Interviewer: The target is a bacterial acylphosphatase: MIAKHLILSGRVQGVGFRDWMVTRARRLALAGWVRNRADGTLEALVAGDAPAVEELLRACRRGPPLADVTDIVETFAEPPAEPGFVKRATG

The starting binder is an antibody Fv: VH: EVQLVQSGRGLVRPGGSLRLSCAASGFTFDDYIMSWVRQGPGMGLEWVSTILMDGNITYYVDSVKGRFTISRDNSKDTLFLHMTSLRAEDTAVYYCAKALLEFNSLRDFDSWGQGTLVTVSS VL: DIVMTQSPSTLSASVGDRVTITCRASQSIYNWLAWYQQKPGKAPKLLMYKASTLHTGVPSRFSGSGSGTEFTLTISSLQTDDFATYYCQKTFEVPLTFGPGTKVEIK

The two are predicted to dock like this:
Amino acid sequence: MIAKHLILSGRVQGVGFRDWMVTRARRLALAGWVRNRADGTLEALVAGDAPAVEELLRACRRGPPLADVTDIVETFAEPPAEPGFVKRATG
Amino acid sequence: EVQLVQSGRGLVRPGGSLRLSCAASGFTFDDYIMSWVRQGPGMGLEWVSTILMDGNITYYVDSVKGRFTISRDNSKDTLFLHMTSLRAEDTAVYYCAKALLEFNSLRDFDSWGQGTLVTVSS
Amino acid sequence: DIVMTQSPSTLSASVGDRVTITCRASQSIYNWLAWYQQKPGKAPKLLMYKASTLHTGVPSRFSGSGSGTEFTLTISSLQTDDFATYYCQKTFEVPLTFGPGTKVEIK
Repeated sequence: MIAKHLILSGRVQGVGFRDWMVTRARRLALAGWVRNRADGTLEALVAGDAPAVEELLRACRRGPPLADVTDIVETFAEPPAEPGFVKRATG
Repeated sequence: EVQLVQSGRGLVRPGGSLRLSCAASGFTFDDYIMSWVRQGPGMGLEWVSTILMDGNITYYVDSVKGRFTISRDNSKDTLFLHMTSLRAEDTAVYYCAKALLEFNSLRDFDSWGQGTLVTVSS
Repeated sequence: DIVMTQSPSTLSASVGDRVTITCRASQSIYNWLAWYQQKPGKAPKLLMYKASTLHTGVPSRFSGSGSGTEFTLTISSLQTDDFATYYCQKTFEVPLTFGPGTKVEIK
């Protein structure tokens, strides 16, 4: 199992990215959360089986149709305490 | 009522093949991870295989990789296990099992089929 | 791979006894552990998940504790319906390995 903290930059807010990511992460059986950041970036914690995490990361490079992802910063993290994948309030 | 109804038992020779099925009802099949768990005579439980909701990602215990294929038909609410190159040590009761929560990262099995006996014998 | 062990392998007890079963993981699995009860000829029944969360419909005499590498299932006052084999299972991440089981028998 792996867990990654993600910061996505570019046109990533106001384009349906959080809902898109929740839908995909749930179907990959991943745990974690996603939220907007006040600085205009998107932040997520993603945890699960390595093939599923890597698939979500690959999908995030494209994102939903209106997104324009210019960078993803990945760091290893501790897995979340609770199951499921949810949106969180802007941080 | 959640129900998982498994197909009938199989008797095969070593090297043979068999396909197990598990028909689901009483829940939204497409939204749940499904798994196969087996139990040899007088033995404990052994996880065999897991398939994610879309059927695109599958996992296997090492002893069955390359020989067993898990699949699902979400239009018919049915889970399958196609077993090939069967060995004596594959003799077990095979259970299908449903994950506890929909879209679940936890793989706790809250509903189980009745079990299908597979006997691999010369 | 993470190895799951259980102790004892067999336990003799009387109705009313407090019974404790231990499950150990070779590496930390946080609280990602489930407990199952199985009676002969029957499919397993989920008792607990996330180490200590009681599954719906399971009697309150069952409780679970632990995190990391050591977990316990406790039956506070054993009933006749509780004579069975108990399995722990590593959850969340494949392989979804089961422990070898603990058989609880009538003394």

Where does it sit?

Designer: Against the target's R26 to A31, A47 to A52, E78 to G84 and N-terminal M1. Antibody residues carry HC or LC, for heavy or light chain, and the others are the target's. Numbering is sequential along each chain. Every structure and outcome here is a computed prediction, not a measurement.

Interviewer: What does HC D30S do?

Designer: HC D30, in CDR-H1, makes a backbone hydrogen bond to R27. The replacement is predicted to be harmless but no gain, so it is not kept. Serine retains the bond, which presumably needs no particular side chain.

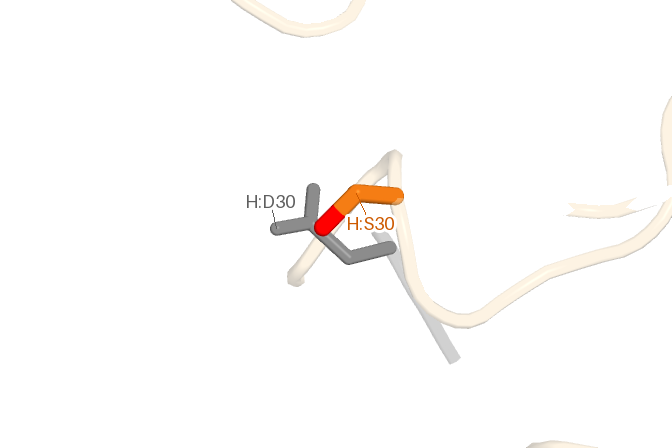
HC D30S has no target residue near enough to draw; close-ups show old side chains in gray, new ones in orange and target residues in blue. Dashes in these pictures mark polar contacts in a single prediction; only those that persist from model to model count as bonds in the text.

Interviewer: And HC D30R, reversing the charge at that backbone contact?

Designer: It is also expected to make little difference, and aspartate stays. The bond survives, and the like charge near R27 seems tolerated.

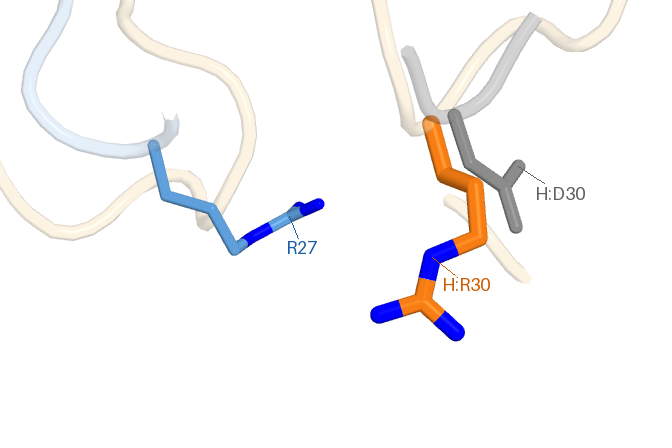
HC D30R beside R27.

Interviewer: What about HC L52S?

Designer: This CDR-H2 leucine rests against L28. The mutant is far inferior by the score. It has no reliable pose, but serine probably leaves a hydrophobic partner uncovered.

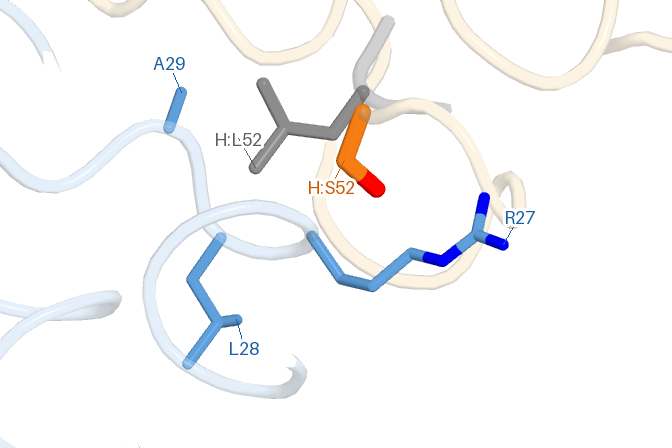
HC L52S with R27, L28 and A29.

Interviewer: How does HC S105D/LC K50A fare?

Designer: HC S105, in CDR-H3, grazes A29, L30, A31, P83 and G84. LC K50, in CDR-L2, forms a salt bridge with E82 and touches P83. The pair is expected to hurt badly, and its placement is uncertain. Burying an acid among nonpolar residues or removing the bridge could each be responsible.

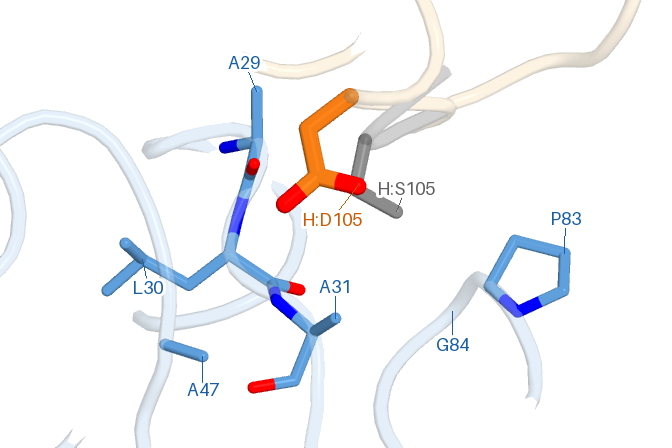
HC S105D, overlaid on the earlier pose, near A29, L30, A31 and P83.

Interviewer: And HC S105L, at the same lightly touching serine?

Designer: That is predicted to be harmful. No dependable pose emerges, though leucine may simply be too large for the space.

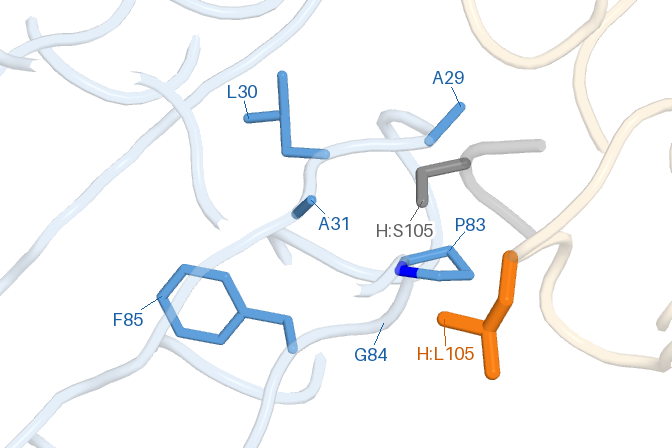
HC S105L among A29, L30, A31, P83 and G84.

Interviewer: What happens with HC D54S/LC K50R?

Designer: Both start in salt bridges, HC D54 with R27 and LC K50 with E82. By the score this mutant is inferior, and its contacts are unresolved. Serine gives up a charge, while arginine keeps one in a different shape, and their effects cannot be separated.

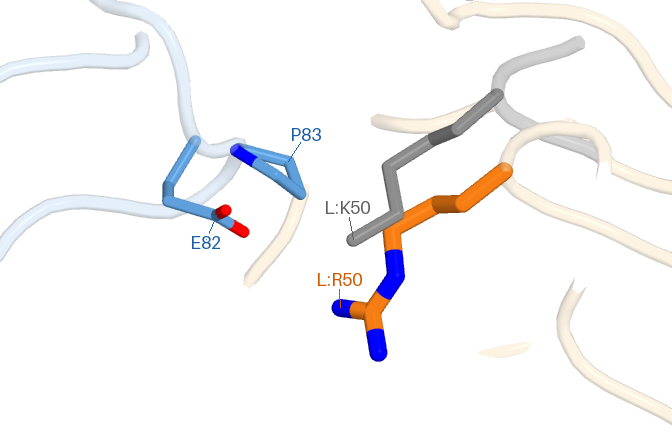
LC K50R with E82 and P83.

Interviewer: And HC L52K/LC F92L?

Designer: HC L52 covers L28, and LC F92, in CDR-L3, lies across M1, A31, A47 and G48. Together the replacements are predicted to be very harmful, leaving no trustworthy pose. A charge against L28 and a smaller side chain on the other patch are both plausible causes.

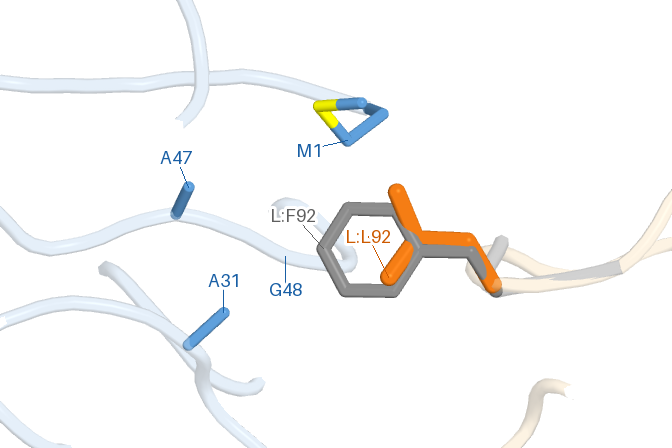
LC F92L, overlaid on the earlier pose, with M1, A31, A47 and G48.

Interviewer: What about HC N56S/S105A?

Designer: HC N56 has no lasting target contact, and HC S105 only brushes its neighbors. This pair is expected to help, and it becomes the best design so far. HC S56 still makes no steady contact, but HC A105 nestles against L30, A31 and P83. HC N104 and LC W32 also gain P83, while the HC D54 bridge to R27 disappears. A small nonpolar side chain plausibly fits where aspartate and leucine would not, although neither replacement is tested alone.

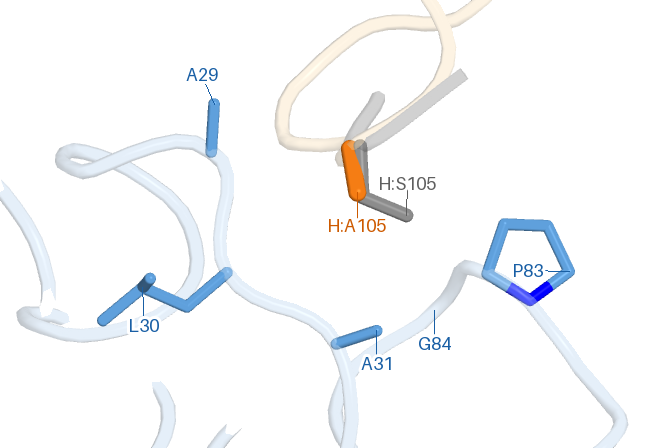
HC S105A with A29, L30, A31, P83 and G84.

Interviewer: On that background, what does LC F92L do by itself?

Designer: It removes the ring spanning M1, A31, A47 and G48, and is inferior by the score to the best design so far. Leucine reaches only M1, suggesting that this patch needs the ring's breadth as well as its hydrophobicity.

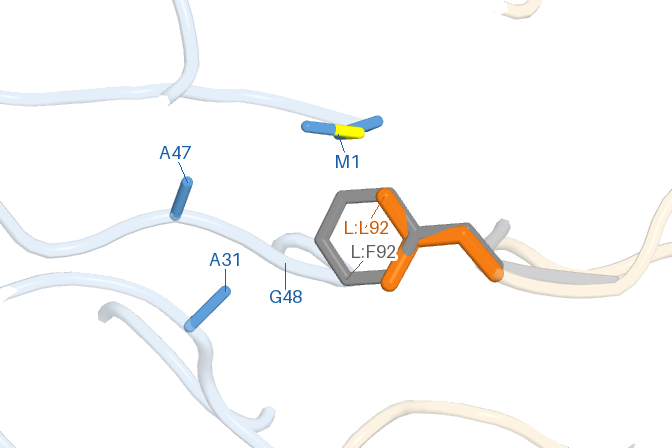
LC F92L facing M1, A31, A47 and G48.

Interviewer: And HC T58K?

Designer: The CDR-H2 threonine makes no steady contact. Lysine is predicted to be harmless, without benefit, and is left out. It finds no partner either, and LC F92 loses G48 at no evident cost.

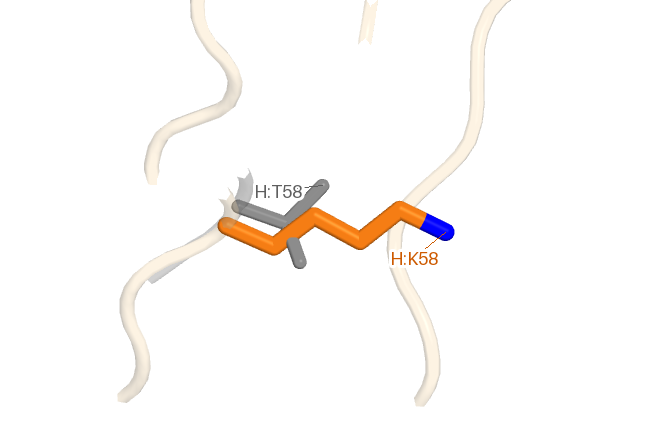
HC T58K, with no target residue near enough to draw.

Interviewer: How about HC I57R/LC F92I?

Designer: HC I57 touches A52, and LC F92 covers the patch around A47. This mutant is expected to hurt greatly, and cannot be placed with confidence. Losing the ring probably contributes, given the leucine result, and arginine may also suit A52 poorly.

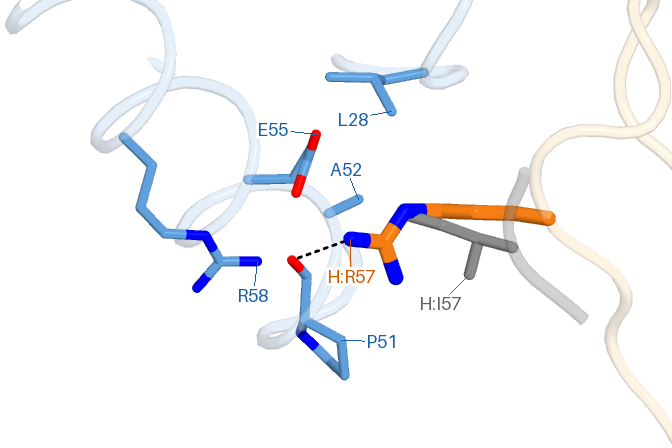
HC I57R near L28, P51, A52, E55 and R58.

Interviewer: And HC F103V/LC E93R?

Designer: HC F103 leans on R26 and R27, while LC E93 touches M1 and hydrogen-bonds to its backbone. The score makes the pair far inferior, with no settled pose. Valine offers the arginines less surface, and the charge reversal could disrupt the bond to M1. Either might explain it.

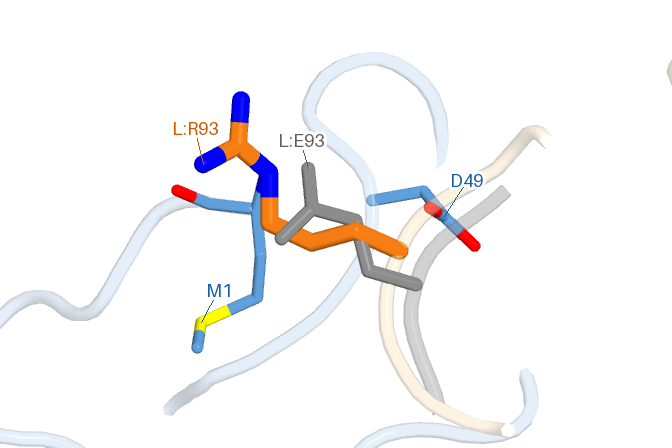
LC E93R, overlaid on the earlier pose, with M1 and D49.

Interviewer: What does HC I57L do?

Designer: The isoleucine contacts just A52. Leucine is predicted to be helpful and joins the best design so far. It meets both P51 and A52, so moving the branch point apparently improves the fit against this helix.

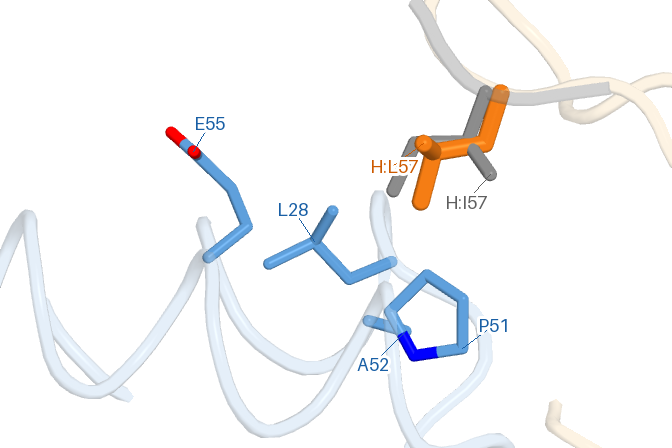
HC I57L with L28, P51, A52 and E55.

Interviewer: And then HC L57Y?

Designer: Replacing the leucine on P51 and A52 is expected to hurt, so leucine stays. Tyrosine touches L28, P51 and E55 but loses A52. The ring may be too bulky to sit as snugly.

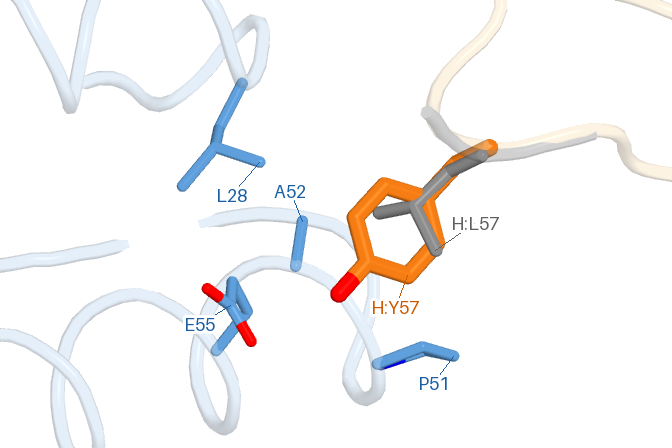
HC L57Y with L28, P51, A52 and E55.

Interviewer: What about HC L106S?

Designer: This CDR-H3 leucine lies against P83. The mutant is superior by the score and is carried forward. Serine still touches P83, and HC A105 gains a backbone-to-backbone hydrogen bond with that proline. Packing of HC I33 on A29 and HC A105 on A31 is also picked up, while LC K50 loses P83. The smaller side chain probably lets the loop settle closer.

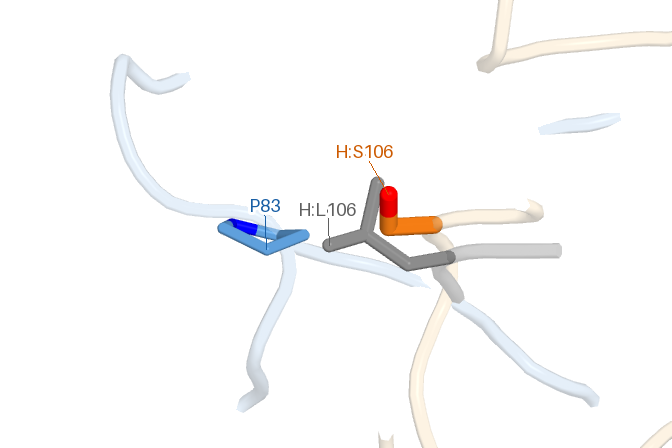
HC L106S beside P83.

Interviewer: Which design is best overall?

Designer: HC N56S/I57L/S105A/L106S, with the light chain unchanged. It is far superior to the start by the score, and its interface is confidently predicted.

Its sequence is: VH: EVQLVQSGRGLVRPGGSLRLSCAASGFTFDDYIMSWVRQGPGMGLEWVSTILMDGSLTYYVDSVKGRFTISRDNSKDTLFLHMTSLRAEDTAVYYCAKALLEFNASRDFDSWGQGTLVTVSS VL: DIVMTQSPSTLSASVGDRVTITCRASQSIYNWLAWYQQKPGKAPKLLMYKASTLHTGVPSRFSGSGSGTEFTLTISSLQTDDFATYYCQKTFEVPLTFGPGTKVEIK

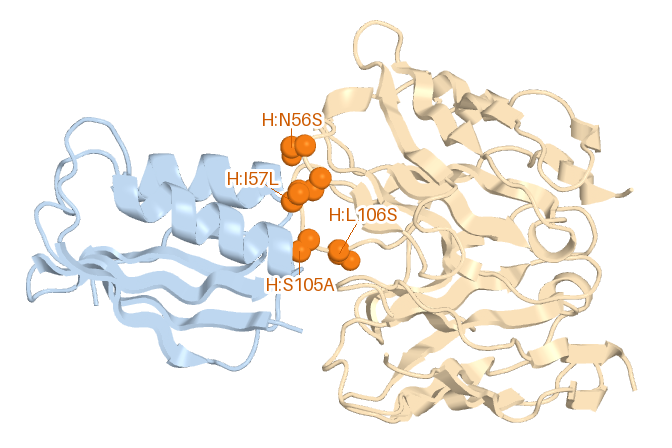
The final complex, with the target pale blue, the binder pale orange and side chains that differ from the start as orange spheres.

Interviewer: So what does this target want from a binder?

Designer: The predictions favor closely fitted nonpolar contacts: leucine at HC 52 for L28, leucine at HC 57 for P51 and A52, and phenylalanine at LC 92 across M1, A31, A47 and G48. Near P83 they favor small side chains, alanine at HC 105 and serine at HC 106.

The modelled interface also keeps HC F103 on R26 and R27, LC E93 on M1, and salt bridges from HC R107 to D49 and LC K50 to E82, though none is tested alone. The replacements at HC 30 and HC 58 matter little. The predictions argue against serine at HC 52, bulk at HC 105, tyrosine at HC 57 and giving up the ring at LC 92.